A phenylalanine on an edge of the binding site, flanked by a second phenylalanine and a histidine, offered an aromatic surface on the target, a DUF3024 domain-containing protein from Vibrionaceae. The binder was a nanobody (VHH), numbered here sequentially along its chain. All structures and binding outcomes were computed, and none was measured.

Target sequence: MTFSIEEKSDYEVAIKKLLENRAERAKSNGVDLGYRFKRHSIEIFECHPSELHEAGYFEFKVAKVTFVKTKQHWNIYRITGNLKWVSYRRCPGVVALNDALTVIEQDEDRLFWGVAC

Starting nanobody: QVQLQESGGGLVQAGGSLRLSCVASGRISSNIIMVWFRQAPGKERKFVAAILSHRVTLAESVKGRFTISRDNAKNTVHLQMNSLKPEDTAVYYCHSYDTSTKEHYWGKGTQVTVSS

In silico complex, binder last:
Amino acid sequence: MTFSIEEKSDYEVAIKKLLENRAERAKSNGVDLGYRFKRHSIEIFECHPSELHEAGYFEFKVAKVTFVKTKQHWNIYRITGNLKWVSYRRCPGVVALNDALTVIEQDEDRLFWGVAC
Amino acid sequence: QVQLQESGGGLVQAGGSLRLSCVASGRISSNIIMVWFRQAPGKERKFVAAILSHRVTLAESVKGRFTISRDNAKNTVHLQMNSLKPEDTAVYYCHSYDTSTKEHYWGKGTQVTVSS
Repeated sequence: MTFSIEEKSDYEVAIKKLLENRAERAKSNGVDLGYRFKRHSIEIFECHPSELHEAGYFEFKVAKVTFVKTKQHWNIYRITGNLKWVSYRRCPGVVALNDALTVIEQDEDRLFWGVAC
Repeated sequence: QVQLQESGGGLVQAGGSLRLSCVASGRISSNIIMVWFRQAPGKERKFVAAILSHRVTLAESVKGRFTISRDNAKNTVHLQMNSLKPEDTAVYYCHSYDTSTKEHYWGKGTQVTVSS
């Protein structure tokens, strides 16, 4: 099962609004922010342009949030050096997507974003 | 100015492992992307793996088999290559990109040959 078109639209608005400052800082350093929907997850990543890469950019994963329908909450994950998603220990889950995006935006432990973002 | 020196290439049978190293002449600061590229004879250079600070990305063709890491104390980046295939045969190049100065630096490359 995946998110509905209506859910994706609402989530896109939240993503753009709550990560706006990160997107502006990244852009000023030549980096774009991206996101994608996968099943009941939203993956957030940095796109670092490169003419040397076949796709035109390097993708560095930032965060994943997964909606757990049975618990009606969002799990928050960070990426490891082995490209494994692991629970964010400081705040593993929240009820509202906006709260999850705020936790990611604030990045209190400096585990999500690179220095350019 | 950054100078890069690769090592660790060689001949290995399919299914084997190799560990490449790239030593930088200076500190690898948090705004430097360290990259491994590879180029097979007669083919275009292709991305393999990159590391920026502690964050990594891998080409799809090597996910699950290759790991990239860094040793800040030695200004070194490693590419651990497991489950090697003949298709991995190439010259492997270390590359650094300083995102603040926009400068690119290349190593001379190290040959990896995977025999069937």

Each round tested one binder mutation against the incumbent, the best design up to that point.

## Round 1: Ile33 to Val

Binder Ile33, in CDR1, packed against target His48 and Phe60. The computed binding call for valine was a large loss. Val33 reached target Phe58 and Phe60 but not His48, and two other binder contacts disappeared, suggesting that the shorter side chain filled this aromatic patch poorly.

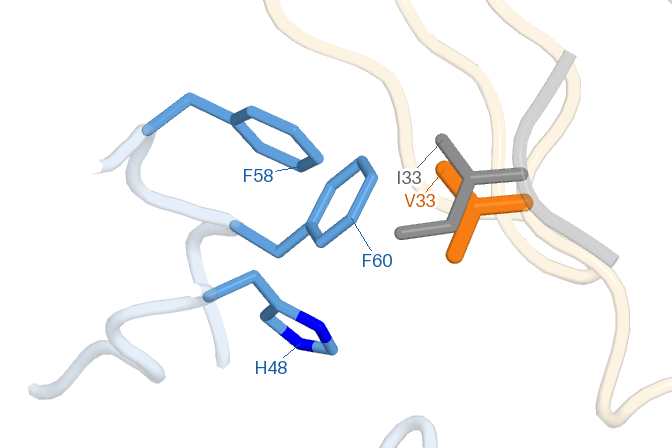
Ile33 to Val beside target His48, Phe58 and Phe60, with the old side chain gray, the new one orange and target residues blue. Dashes in these pictures mark polar contacts in a single prediction; the text goes by what most predictions agree on, which may be fewer bonds.

## Round 2: Leu52 to Tyr

Binder Leu52, in CDR2, rested on target Phe60. In predicted binding, the tyrosine variant was impaired. The ring added target His48, but binder Ile33 lost that same contact, so tyrosine may simply have displaced a neighbor.

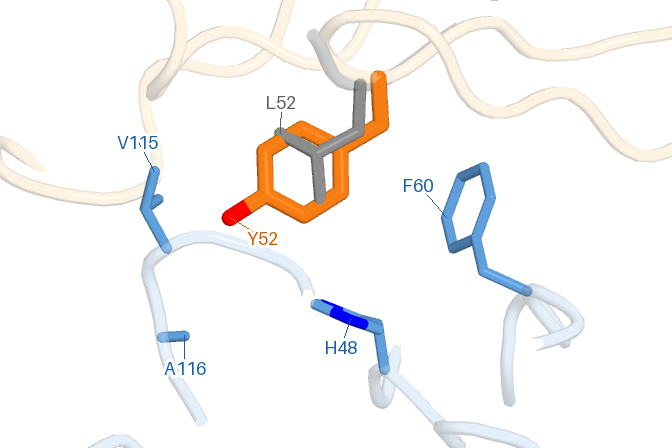
Leu52 to Tyr, with target His48, Phe60, Val115 and Ala116.

## Round 3: Tyr97 to Gln

Binder Tyr97, in CDR3, had no steady target contact. The glutamine mutant was expected to bind more avidly and became the incumbent. Gln97 hydrogen-bonded to target Ser50 and the Pro49 backbone, while binder Ile33 gained target Phe58. A flexible amide probably suited these polar groups better than a rigid ring.

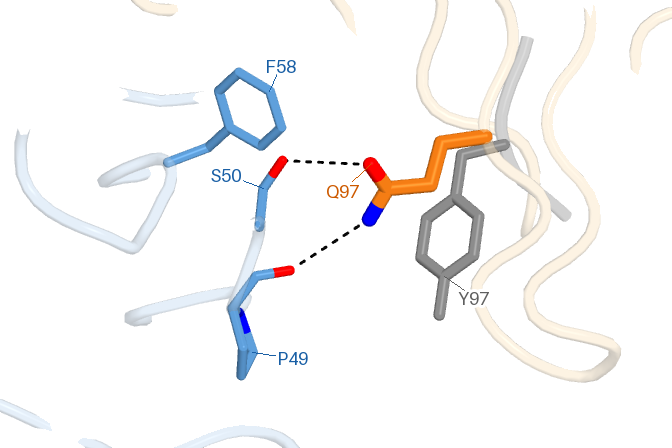
Tyr97 to Gln, with target Pro49, Ser50 and Phe58.

## Round 4: His54 to Phe

Binder His54, in CDR2, also lacked a steady partner. Phenylalanine was predicted to leave the nanobody about as able to bind, and was not retained. Its new packing against target Leu111 was perhaps too peripheral to matter.

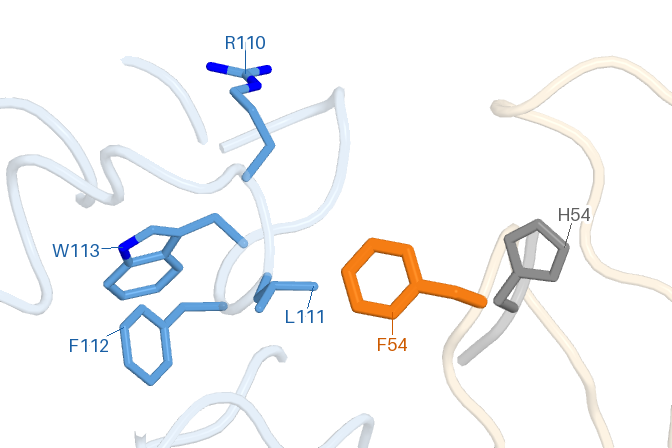
His54 to Phe, with target Arg110, Leu111, Phe112 and Trp113.

## Round 5: Thr99 to Val

Binder Thr99, in CDR3, only grazed target His48. With valine, the modelled hold tightened, and the mutation was carried forward. Val99 packed against His48, plausibly because a methyl suited the ring better than a hydroxyl. Binder Asn31, Arg55 and Ser100 gained contacts with target Val115, Ile79 and Asn29, respectively, although Gln97 lost its Ser50 bond and Ile33 its Phe58 contact.

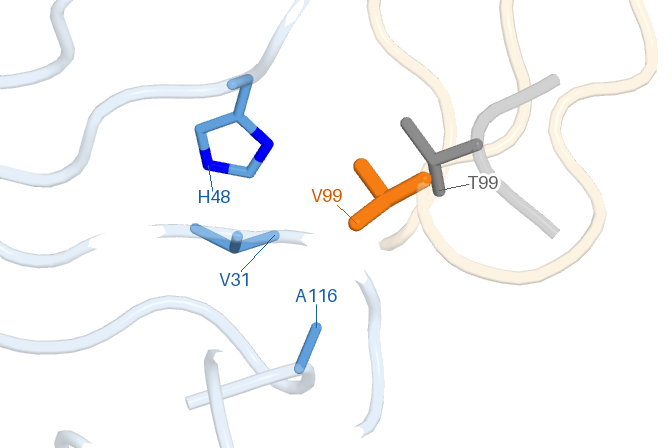
Thr99 to Val, with target Val31, His48 and Ala116.

## Round 6: Thr57 to Asp

Binder Thr57, in CDR2, hydrogen-bonded to the backbone of target Glu59 and lay against Phe60. The aspartate variant was predicted to bind better and became the incumbent. Asp57 kept the backbone bond, packed against Glu59 and added a hydrogen bond to target His53, while binder Arg55 gained one to the Phe60 backbone. The short carboxylate appeared well placed to accept hydrogen bonds, despite the neighboring glutamate.

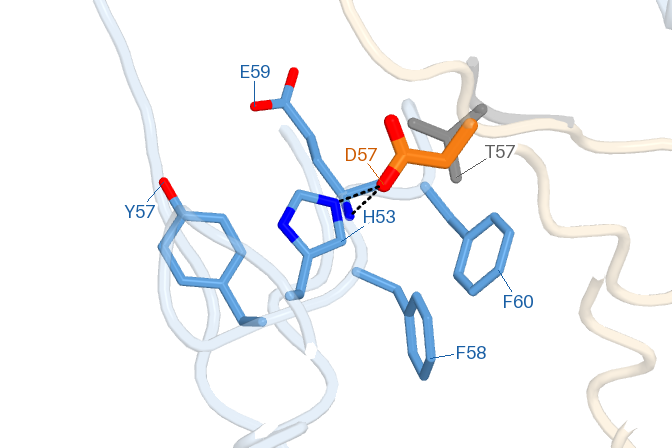
Thr57 to Asp, with target His53, Tyr57, Phe58, Glu59 and Phe60.

## Round 7: Arg55 to Leu

Binder Arg55, in CDR2, formed a salt bridge with target Glu46, hydrogen-bonded to the Phe60 and Lys61 backbones, and packed against Phe60 and Ile79. The computed call for leucine was a loss. Only the Phe60 packing survived, and new contacts from binder His54 apparently could not replace the guanidinium's polar network.

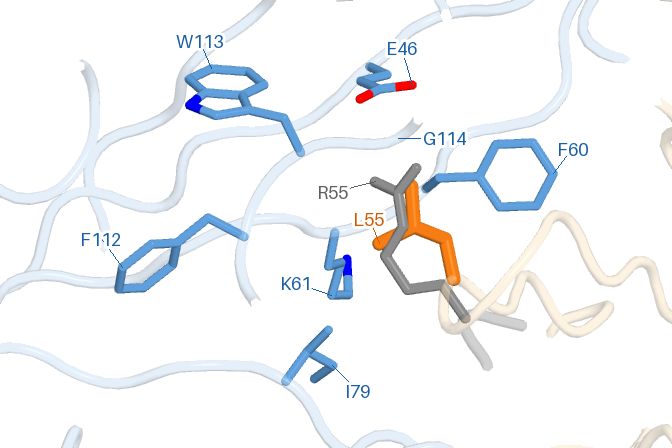
Arg55 to Leu, with target Glu46, Phe60, Lys61 and Ile79.

## Round 8: Asp57 to Ile

Binder Asp57 bonded to target His53 and the Glu59 backbone. In predicted binding, the isoleucine variant was severely impaired. Ile57 packed against target Phe58 and Phe60 but made neither bond, suggesting that polar pairing mattered more here than hydrophobic cover.

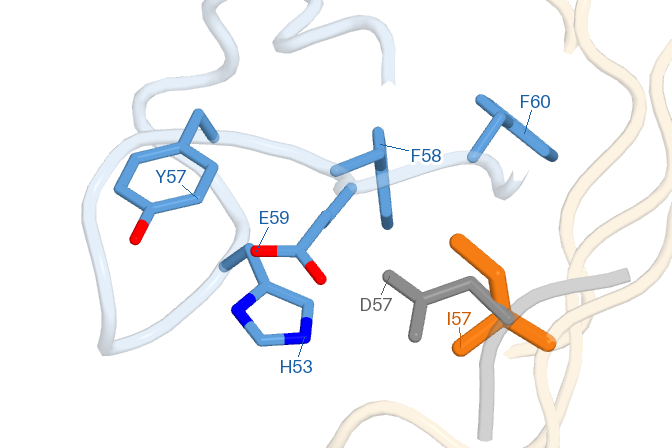
Asp57 to Ile, with target His53, Phe58, Glu59 and Phe60.

## Round 9: Lys102 to Asn

Binder Lys102, in CDR3, hydrogen-bonded to the backbone of target Asn29. The asparagine mutant was expected to bind less avidly than the incumbent. Asn102 made no steady contact, probably for lack of reach, and binder Ser100 also lost its bond to Asn29.

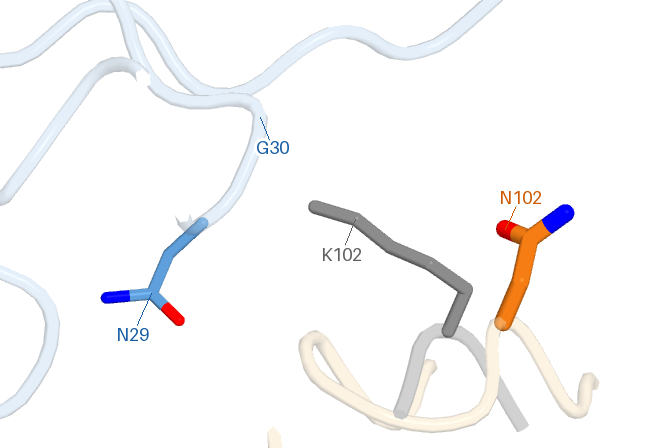
Lys102 to Asn, with target Asn29 and Gly30.

## Round 10: Ser100 to Phe

Binder Ser100, in CDR3, hydrogen-bonded to target Asn29. Phenylalanine was predicted to leave the nanobody about as able to bind, and the incumbent stood. The ring packed against target Asn29, Val115 and Ala116, which may have just offset the lost bond and binder Asn31's lost contact with Val115.

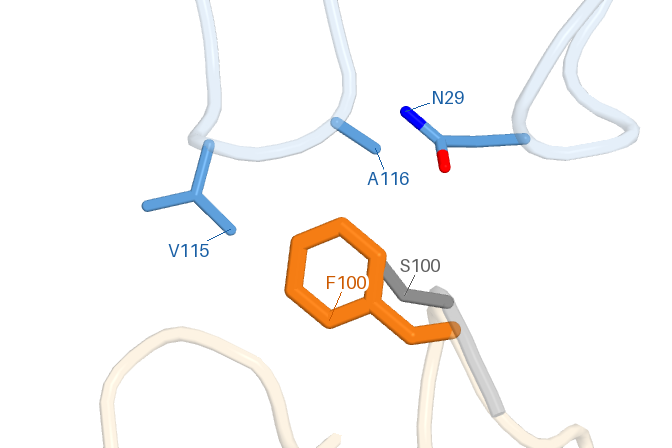
Ser100 to Phe, with target Asn29, Val115 and Ala116.

## Round 11: Arg55 to Lys

Binder Arg55 bridged target Glu46 and the Phe60 and Lys61 backbones. With lysine, the modelled hold loosened sharply. Lys55 bonded to the target Lys61 and Phe112 backbones but missed Glu46, and binder Lys63 came close to the like-charged target Lys61. Positive charge alone apparently could not replace arginine's length and multiple donors.

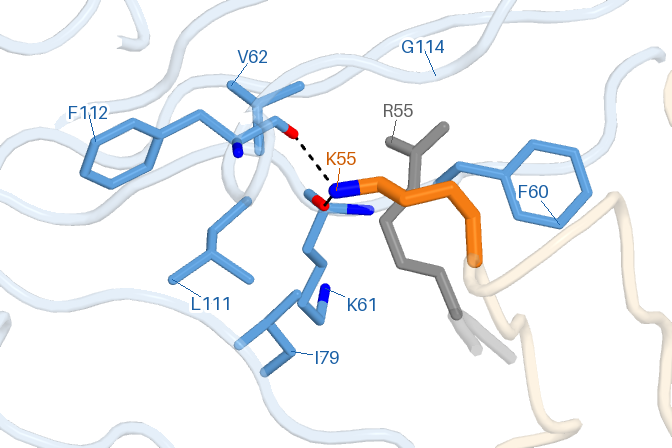
Arg55 to Lys, with target Phe60, Lys61, Phe112 and Gly114.

## Round 12: Leu52 to Phe

Binder Leu52 lay against target Phe60. The phenylalanine variant was predicted to bind far worse. Like tyrosine, it reached target His48 at a neighbor's expense, this time binder Val99, again suggesting crowding.

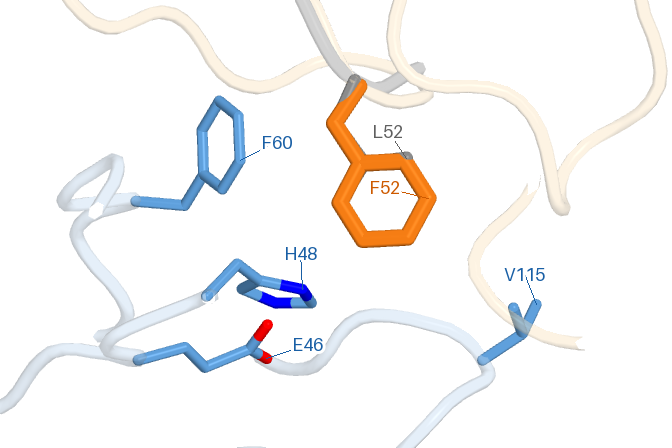
Leu52 to Phe, with target Glu46, His48, Phe60 and Val115.

## Round 13: Leu52 to Ile

Isoleucine replaced binder Leu52, on target Phe60, with a side chain of equal size. The computed call was a loss. Ile52 still touched Phe60, but binder Asn31, Arg55 and Ser100 each lost a contact, implying that shape mattered as well as volume.

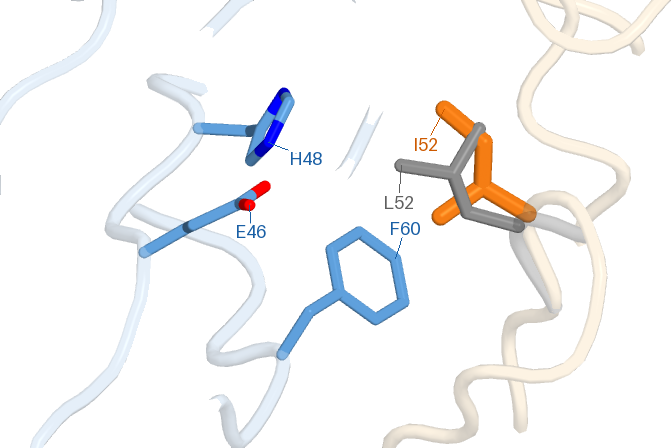
Leu52 to Ile, with target Glu46, His48 and Phe60.

## Round 14: Leu52 to Met

Methionine put an unbranched chain where binder Leu52 met target Phe60. In predicted binding, this variant was impaired. Met52 added target His48, yet binder Asn31 and Ser100 lost their partners. Leucine seemed to fit among its neighbors better than any replacement tested.

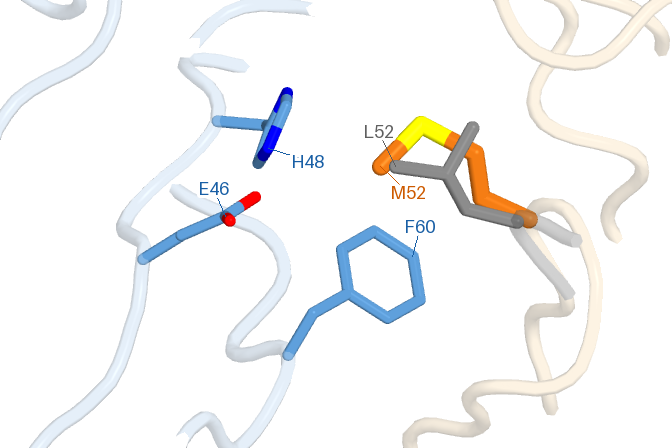
Leu52 to Met, with target Glu46, His48 and Phe60.

## Round 15: Ile51 to Glu

Binder Ile51, in CDR2, made only marginal contact with target Phe60. The glutamate mutant was expected to bind far less avidly. Its own contact was equally faint and did not explain the result, but binder Arg55 lost both backbone bonds. Position 51 usually faces the nanobody core, where a charge could have unsettled the loop.

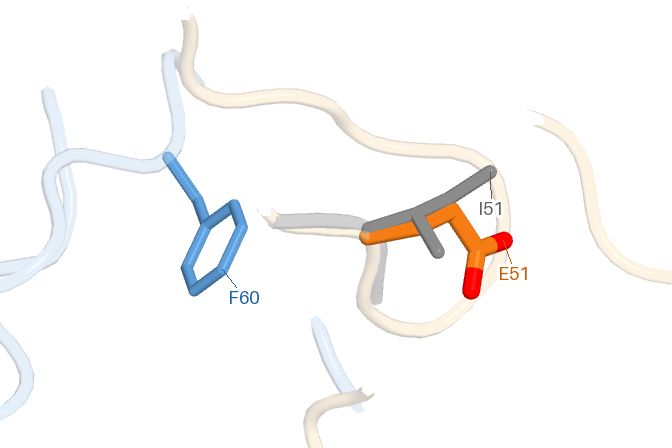
Ile51 to Glu, with target Phe60.

## Round 16: Asp57 to Lys

Binder Asp57 paired with target His53 and the Glu59 backbone. Lysine was predicted to leave the nanobody much less able to bind. Lys57 merely brushed target Glu59 and Phe60 and formed no salt bridge. As with isoleucine, losing a short hydrogen-bond acceptor was the likely cause.

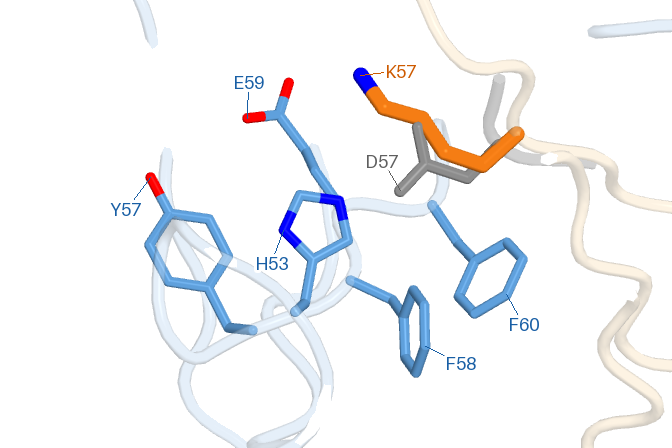
Asp57 to Lys, with target His53, Glu59 and Phe60.

## Round 17: Asn31 to Leu

Binder Asn31, in CDR1, packed against target Val115. With leucine, the modelled hold loosened markedly. Leu31 kept that contact, but binder Val99 lost target His48 and Ser100 lost target Asn29, hinting at an indirect disturbance of CDR3.

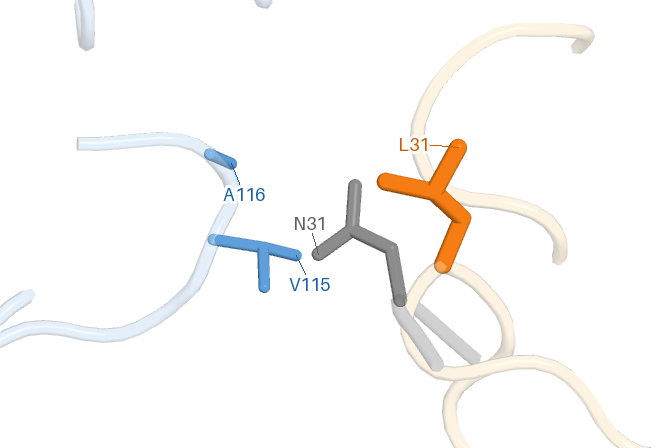
Asn31 to Leu, with target Val115 and Ala116.

## Final design and target preferences

The best design combined Tyr97 to Gln, Thr99 to Val and Thr57 to Asp. It was predicted to bind far better than the starting nanobody, with a confidently modelled interface.

Final nanobody: QVQLQESGGGLVQAGGSLRLSCVASGRISSNIIMVWFRQAPGKERKFVAAILSHRVDLAESVKGRFTISRDNAKNTVHLQMNSLKPEDTAVYYCHSQDVSTKEHYWGKGTQVTVSS

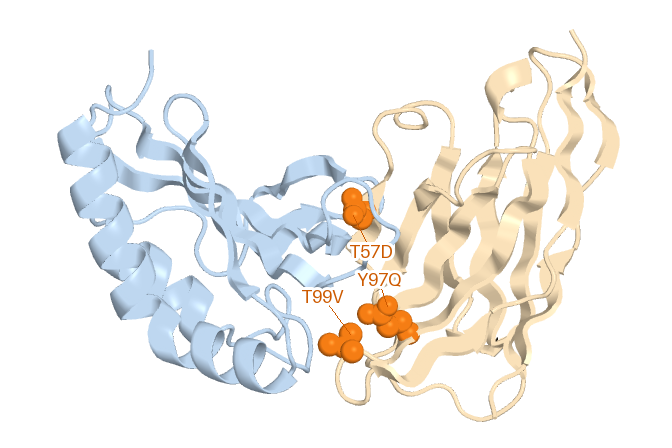
The whole final complex, with the target pale blue, the binder pale orange and side chains that differ from the start as orange spheres.

The predictions favored closely fitted aliphatic side chains over target His48, Phe58 and Phe60, notably binder Ile33, Leu52 and Val99. Untested contacts extended this surface: binder Val35, Phe47 and Ala50 on target Phe58, binder Phe37 and Trp106 on target Leu52, and binder Val56 and Leu58 on target Leu83.

Around it, the predictions favored precise polar partners: binder Arg55 for target Glu46 and the nearby backbone, Asp57 for target His53 and the Glu59 backbone, and the long Lys102 for target Asn29. Glutamine was preferred to tyrosine at binder position 97, although it kept no steady contact in the final model.

Phenylalanine at binder position 54 or 100 brought no predicted benefit. The changes to avoid, by these predictions, were shortening Ile33 or Lys102, reshaping Leu52, placing glutamate at 51 or leucine at 31, and exchanging Arg55 or Asp57 for a hydrophobic residue or lysine.